# Mutating a nanobody against a Gemmatimonadota four-helix bundle protein

The target is a four-helix bundle protein from Gemmatimonadota. The binding site lies mainly along an arginine-rich helix and a neighboring stretch near the N-terminus. All structures and outcomes here are computed predictions, and none comes from an assay.

Target sequence: MGDFRKLVAWQEAKRLAVLSRDAISTLPRDEAFALGAQWRRAAYSVSLNIAEGATQSSPRQFRRYLEIAKGSLDELQGVLELAEALGYVSGTRLSELRLARTHCARLVTGLTRRIAALSGNASPRNASSGNR

Starting nanobody: QVQLVESGGGLVQPGGSLRLSCAASGFNISDYMMTWVRQAPGKGPEWIADIYLNGGVLRDDSTKGRFTISRDNAKNTLYLQMTSLKPEDTALYYCTATNVYIVTEPDSREYRGPGTQVTVSS

The two are predicted to dock like this:
Amino acid sequence: MGDFRKLVAWQEAKRLAVLSRDAISTLPRDEAFALGAQWRRAAYSVSLNIAEGATQSSPRQFRRYLEIAKGSLDELQGVLELAEALGYVSGTRLSELRLARTHCARLVTGLTRRIAALSGNASPRNASSGNR
Amino acid sequence: QVQLVESGGGLVQPGGSLRLSCAASGFNISDYMMTWVRQAPGKGPEWIADIYLNGGVLRDDSTKGRFTISRDNAKNTLYLQMTSLKPEDTALYYCTATNVYIVTEPDSREYRGPGTQVTVSS
């Protein structure tokens, strides 16, 4: 496919990972292997799966990795809600994390749809059996 | 030469409806992810909805299907149909165009319009 560093979705996923690392570093020490570990895995999974998908030889394989990245973004939404409820993040930091997560999810969705168009199965007549 | 110009805002009573338009020139909206964003006084930008190159839509849940994004590629125009308007919908509404595939250095940026004011008040 191409150089993942040029993908807008990857650049936003990288920013989300940095924001996540900074927030995780402020968690109570006993969360390092609980919420912190789960948060870190989900946040890093986004950028790493986008990058891995970009190295695949087929658009179908790329989309599978983008679906994994999207799942990790959905998990991060839950992580942020929990972190707020537990009092670990708030204010400007929480707002930045939410915006970055949402922006990344929108970009992954756009990239997924762009890659789907490259597969050649998007014809309305050929797609009629899809989602009924 | 690239330009996005919104229109259709105004004052409306709670429960009312508005249709916003975003006319693009200098590029084809069919090549971009087109987005509606709003910004209320004293708050940061709030994403509303995207329409993608293939016509697919993604919407923020906070508007609960009251807002519908659409486009007319032949008129190079993006729309936002708003219904059941509430005072908390009062904001400056603007559109953006984003390249969802390739980051070009300074040139891969979001194009953005100046916005149109929507005010929901009795």
């Amino acid at each position: 496919m191409g150089d993942f560093r040029k993908l807008v979705a990857w650049q936003e996923a990288k920013r989300l990972a940095v924001l996540s690392r900074d927030a995780i570093s402020t968690l109570p020490r006993d969360e390092a292997f609980a919420l912190g570990a789960q948060w870190r895995r989900a946040a890093y999974s986004v950028s790493l799966n986008i990058a891995e998908g970009a190295t695949q030889s087929s658009p179908r394989q790329f989309r599978r990795y983008l679906e994994i990245a999207k799942g990790s973004l959905d998990e991060l939404q839950g992580v942020l809600e929990l972190a707020e409820a537990l009092g670990y993040v708030s204010g400007t930091r929480l707002s930045e994390l939410r915006l970055a997560r949402t922006h990344c999810a929108r970009l992954v969705t756009g990239l997924t749809r762009r890659i789907a168009a490259l597969s050649g199965n998007a014809s309305p007549r050929n797609a009629s059996s899809g989602n009924r | 030469q690239v330009q996005l110009v919104e229109s259709g805002g105004g004052l409306v009573q709670p429960g009312g409806s508005l249709r916003l338009s975003c006319a693009a020139s200098g590029f084809n909206i069919s090549d971009y992810m087109m987005t509606w964003v709003r910004q209320a006084p004293g708050k940061g930008p709030e994403w509303i909805a995207d329409i993608y190159l293939n016509g697919g839509v993604l919407r923020d849940d906070s508007t609960k299907g009251r807002f519908t994004i659409s486009r007319d590629n032949a008129k190079n125009t993006l729309y936002l149909q708003m219904t059941s308007l509430k005072p908390e919908d009062t904001a400056l509404y603007y559109c953006t165009a984003t390249n969802v595939y390739i980051v070009t250095e300074p040139d891969s940026r979001e194009y953005r319009g100046p916005g149109t004011q929507v005010t929901v008040s009795s």

Numbering runs sequentially along each chain, not by an antibody scheme. At the start, binder residues T35, W47, D50 and L58 surround target R106. The binder's Y52 and N54 sit farther along that helix, while its CDR3 spans from target G110, L111 and R114 to K6, L7 and V8. Each mutant is built on, and compared with, the best design so far, called the parent.

## Y101->E

It seems that Y101->E, placed in the parent, is unfavorable to predicted binding. This CDR3 tyrosine rests against target L7, L111 and R114. Glutamate could in principle pair with the arginine, but it is a poor partner for leucines, so losing the ring's nonpolar surface is a likely cost. The mutant has no reliable pose to confirm that.

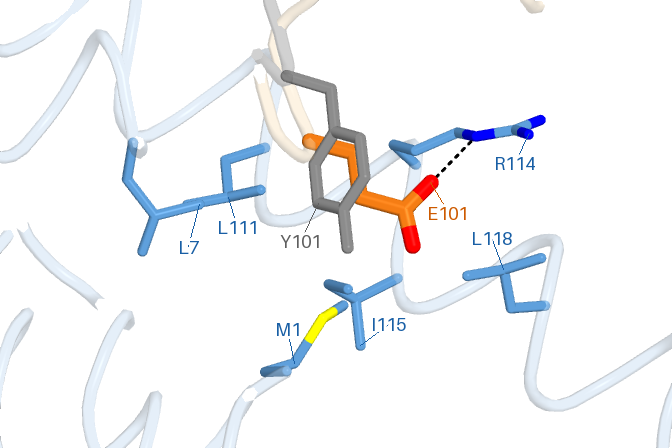
Y101->E near target L7, L111 and R114, with the old side chain in gray, the new one in orange and target residues in blue. Throughout, dashed lines are the polar contacts of just the one model drawn; a bond that most other predictions lack is treated as absent in the text.

## T98->M

Bearing T98->M, the binder is predicted to bind less strongly. T98, in CDR3, only grazes target L107. A longer hydrophobic side chain might seem a natural match for that leucine, but the mutant cannot be placed with confidence. Methionine may need more room than this spot comfortably offers.

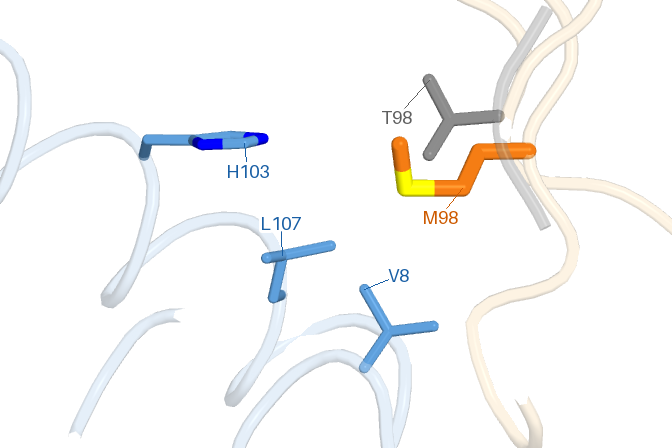
T98->M beside target V8, H103 and L107.

## N99->D

The computed outcome of N99->D is a complex about as stable as before. Asparagine and aspartate both just brush target V8, so the new CDR3 charge finds no partner. Elsewhere, binder L58 stops packing against target R106, with no clear net cost. The mutation is not carried forward.

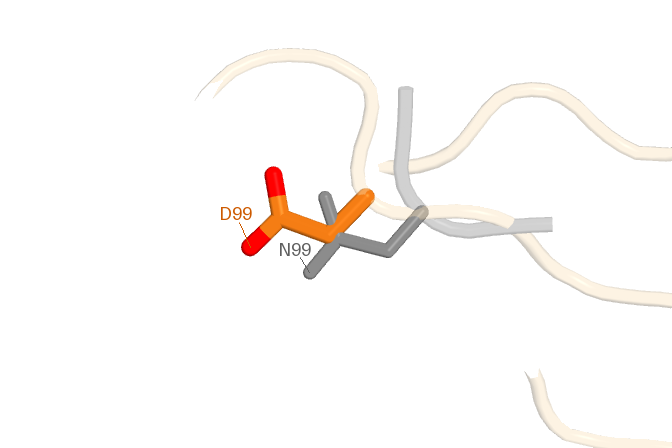
N99->D, with no target residue close enough to be drawn.

## N54->F + V57->Q

In the model, N54->F + V57->Q appears very unfavorable to binding. In the parent's CDR2, N54 lies against target R113 and V57 hardly reaches it. The mutant yields no dependable pose. A bulky ring may fit poorly where the small polar residue sat, or glutamine may disturb the loop's support, but the two effects cannot be separated.

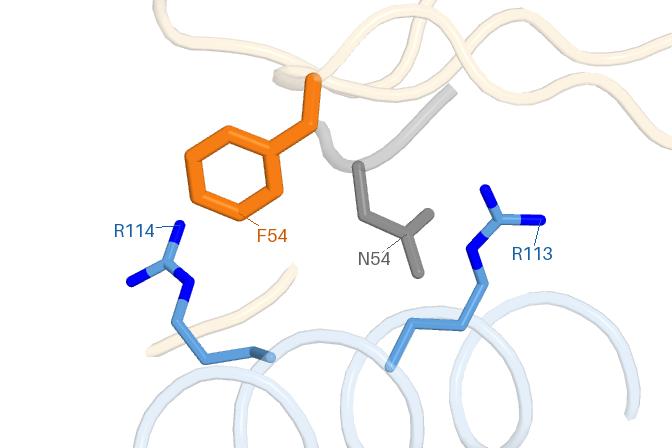
N54->F beside target R113 and R114.

## L53->W + G56->D

With L53->W + G56->D, the binder is expected to hold the target less tightly. These CDR2 residues make only glancing contacts, L53 with target R114 and G56 with target R113. Tryptophan and aspartate can both partner arginine, yet no convincing arrangement emerges. Added bulk or the loss of glycine's backbone freedom could be responsible.

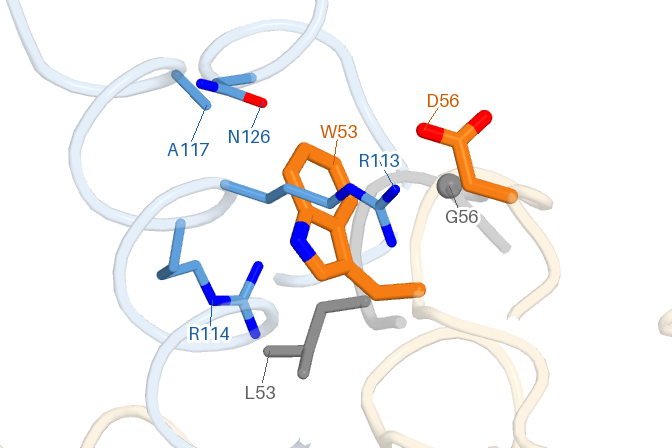
L53->W + G56->D near target R113, R114 and A117.

## T35->D + I102->W

T35->D + I102->W destabilizes the predicted complex. In CDR1, T35 hydrogen-bonds to target R106, while I102 in CDR3 skims target K6. The mutant's contacts are uncertain. Aspartate adds an acid near an arginine already paired with binder D50, and tryptophan greatly enlarges a peripheral residue, so either could be at fault.

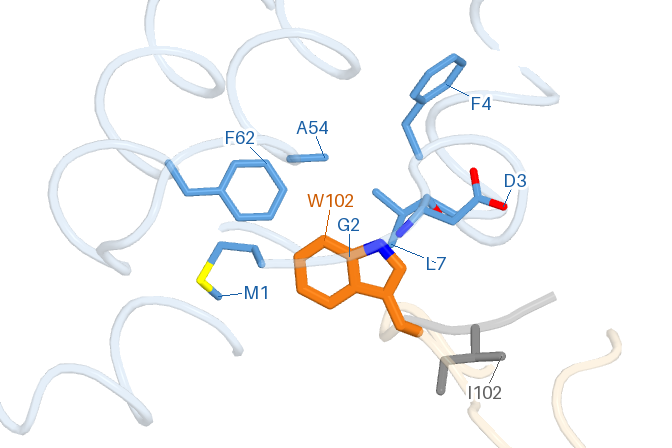
I102->W near target M1, G2, F4, L7 and F62.

## L58->I

Placed in the parent, L58->I looks unfavorable to modelled binding. This CDR2 leucine leans on target R106, and the mutant has no trustworthy pose. Isoleucine has the same size and similar hydrophobicity but branches closer to the backbone, which suggests that shape matters here.

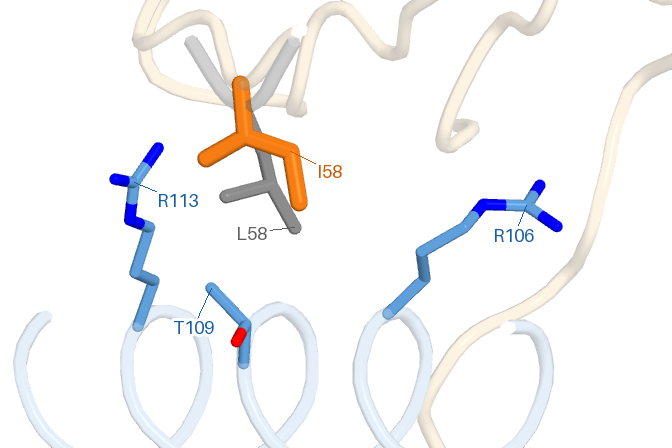
L58->I near target R106, T109 and R113.

## D50->G + N54->S

Carrying D50->G + N54->S, the binder is predicted to bind far more weakly. Binder D50 both packs against target R106 and forms a salt bridge with it, and glycine has no side chain to do either. Serine also shortens the residue facing target R113. The lost charge pair is a natural suspect, but the mutations come together and the mutant's placement is unresolved.

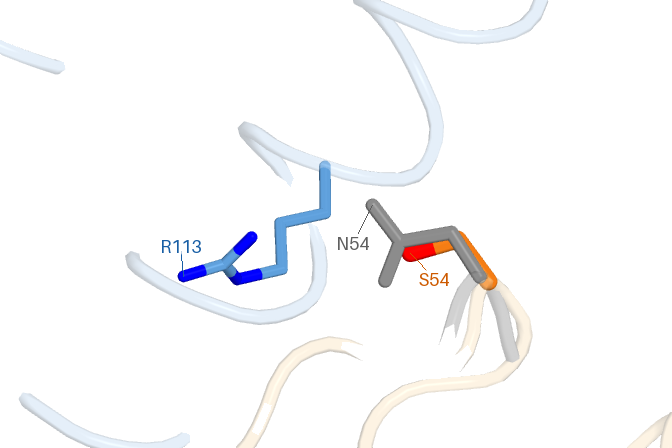
N54->S beside target R113, with the mutant laid onto the parent's pose.

## G56->Q + Y101->L

The computed result of G56->Q + Y101->L is a much less stable complex. Glutamine replaces a flexible glycine at the fringe of target R113. Leucine keeps binder position 101 hydrophobic but lacks the broad ring that meets target L7, L111 and R114. With no firm pose for the mutant, either change or both may explain the loss.

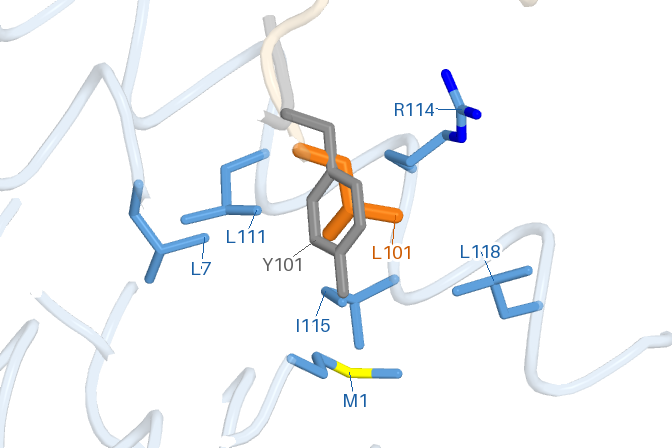
Y101->L among target L7, L111, R114 and I115.

## G56->H + V100->W

It seems that G56->H + V100->W is strongly unfavorable to predicted binding. Binder V100 sits on target G110, where the absence of a side chain lets CDR3 approach the helix closely. Tryptophan could force the surfaces apart, although the mutant gives no clear structure to check. Replacing binder G56, near target R113, may also contribute.

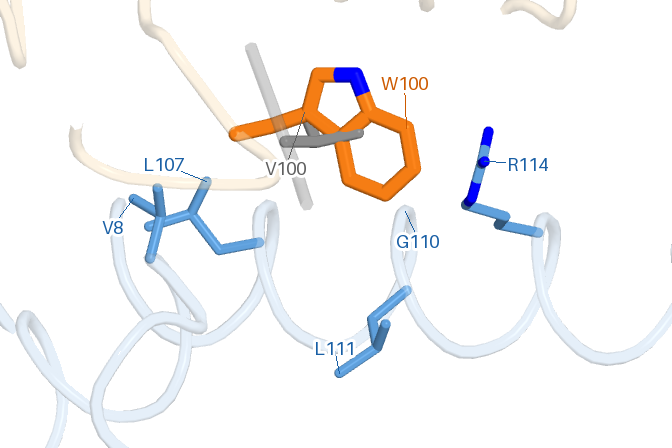
V100->W near target L107, G110, L111 and R114.

## Y52->F + L53->E

Bearing Y52->F + L53->E, the binder is predicted to bind more strongly. F52 gives up tyrosine's hydrogen bond to the backbone of target R106, but its ring still covers target T109, G110 and R113. Next to it, E53 forms a salt bridge with target R114, which leucine scarcely reached.

The charge pair plausibly drives the gain, though neither mutation is tested alone. Both are kept, and this mutant replaces the starting design as the parent.

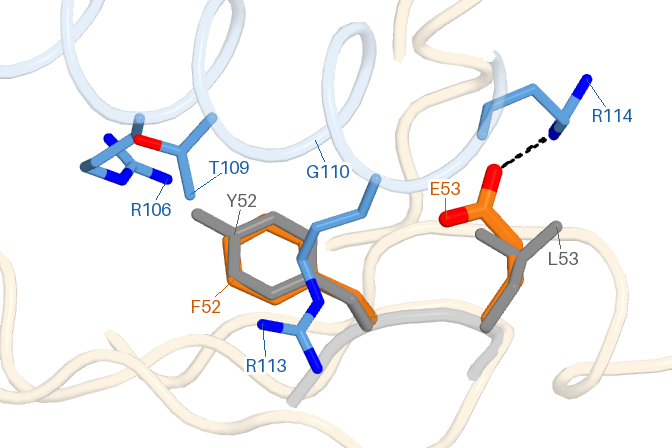
Y52->F + L53->E along target R106, T109, G110, R113 and R114.

## T98->D + V103->L

T98->D + V103->L greatly destabilizes the modelled complex. In the parent, T98 lightly touches target V8 and L107, a nonpolar setting where a carboxylate would probably shed water without compensation. Binder V103 rests on target V8 and makes a backbone-to-backbone hydrogen bond with target K6, which a longer leucine might disturb. The mutant's pose is too uncertain to support either explanation over the other.

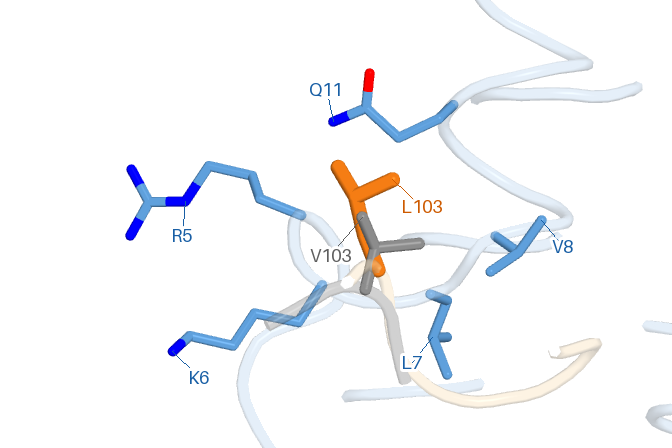
V103->L near target K6, L7, V8 and Q11.

## I102->Q

Placed in the parent, I102->Q appears favorable to predicted binding. Isoleucine only grazes target K6, and glutamine makes similarly light contact with target G2, K6 and L7, so the contacts do not really explain the gain. A polar side chain may simply suit this edge of the interface better. Q102 joins F52 and E53 in the parent.

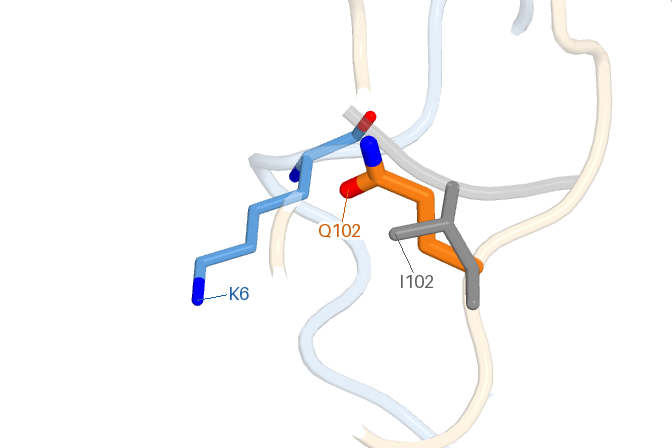
I102->Q beside target K6, with the earlier binder laid onto the mutant's pose.

## N54->D

With N54->D, the binder is expected to grip the target more tightly. In this parent, N54 merely brushes target R113 and A117. Aspartate is nearly the same size, but it settles against R113 and forms a salt bridge, so the added charge is the likely benefit.

Packing also extends elsewhere: binder M33 now meets target R106 and L107, and binder V100 reaches target R114. D54 is carried forward.

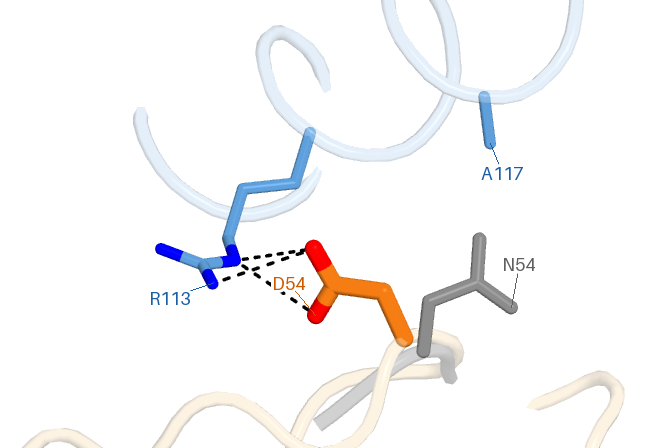
N54->D beside target R113 and A117.

## T35->D

The predicted outcome of T35->D alone is a far less stable complex. T35 has only slight contact with target R106 in this parent, and D35 makes no consistent target contact at all. The surroundings shift: binder W47 leaves target T102 and picks up H103, binder P45 meets target L99, and binder D50 packs against R106.

Those additions evidently do not compensate. One reading is that an unpaired acid near binder D50 is costly, even with an arginine close by. The parent keeps T35.

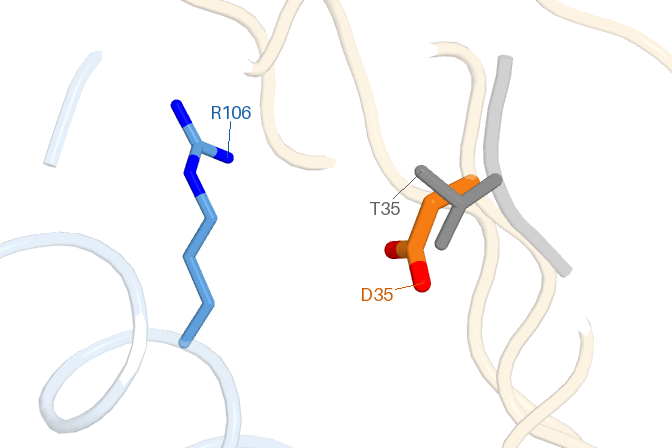
T35->D near target R106.

## V103->N

It seems that V103->N makes little difference to predicted binding. Valine's packing on target V8 and its backbone hydrogen bond to target K6 give way to faint contacts with both. Binder R109 also loses its packing on target V8 and its hydrogen bond to target Q11, while binder Y101 gains packing on target L111. That gain may offset the losses, or this edge may contribute little. The parent retains V103.

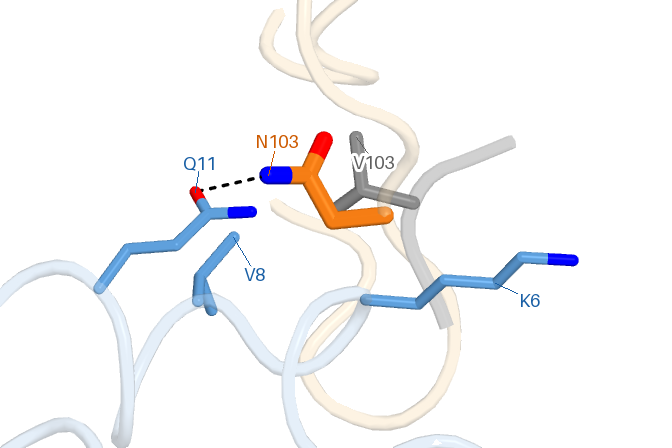
V103->N near target K6, V8 and Q11.

## T98->Y

Bearing T98->Y, the binder is computed to bind less strongly. Threonine hardly reaches target V8 and L107, whereas tyrosine packs against both and against target H103, to which it also hydrogen-bonds. Binder T35 gains a hydrogen bond to target R106 as well.

These richer contacts do not account for the loss. As with methionine here, fitting a large side chain may strain the base of CDR3. The mutation is dropped.

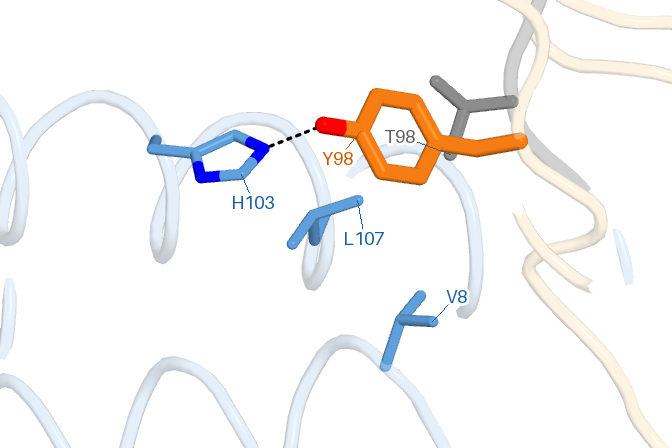
T98->Y among target V8, H103 and L107.

## What the target wants from a binder

The best design of the series carries Y52->F + L53->E + N54->D + I102->Q. It is predicted to bind far better than the start, and its interface is modelled with confidence.

Final sequence: QVQLVESGGGLVQPGGSLRLSCAASGFNISDYMMTWVRQAPGKGPEWIADIFEDGGVLRDDSTKGRFTISRDNAKNTLYLQMTSLKPEDTALYYCTATNVYQVTEPDSREYRGPGTQVTVSS

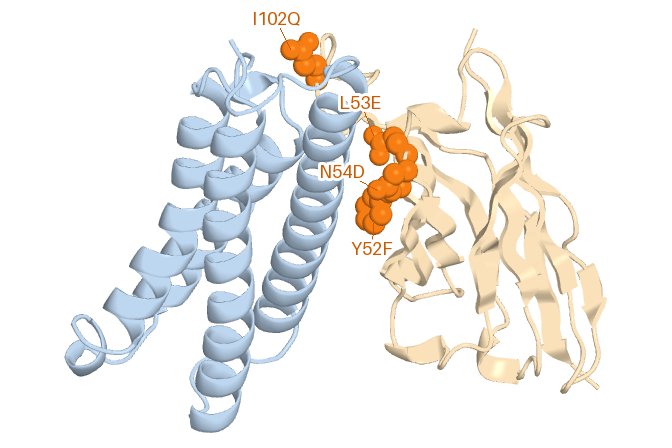
The whole final complex, with the target in pale blue, the binder in pale orange and the side chains that differ from the start as orange spheres.

The predictions favor an acidic CDR2 matched to the target's arginines: binder D50 with R106, E53 with R114, and D54 with R113. Hydrophobic packing accompanies those charges. Binder M33, W47 and L58 flank target R106, with leucine preferred to isoleucine at 58, and the ring of binder F52 lies over target T109, G110 and R113.

In CDR3, the favored pattern is a small, neutral T98, a compact V100 over target G110 and L111, an aromatic Y101 against target R114 and I115, and a polar Q102. Binder V103 and R109 cover the area around target V8, although asparagine at 103 does about as well.

The predictions argue against acids at binder positions 35 and 101 and large side chains at 98. Bulky aromatics at 53, 54, 100 or 102 and replacements of G56 also fare poorly, but only appear in double mutants, so that evidence is weaker. On this positively charged surface, an added acid seems to help only where it can reach an arginine without giving up useful packing.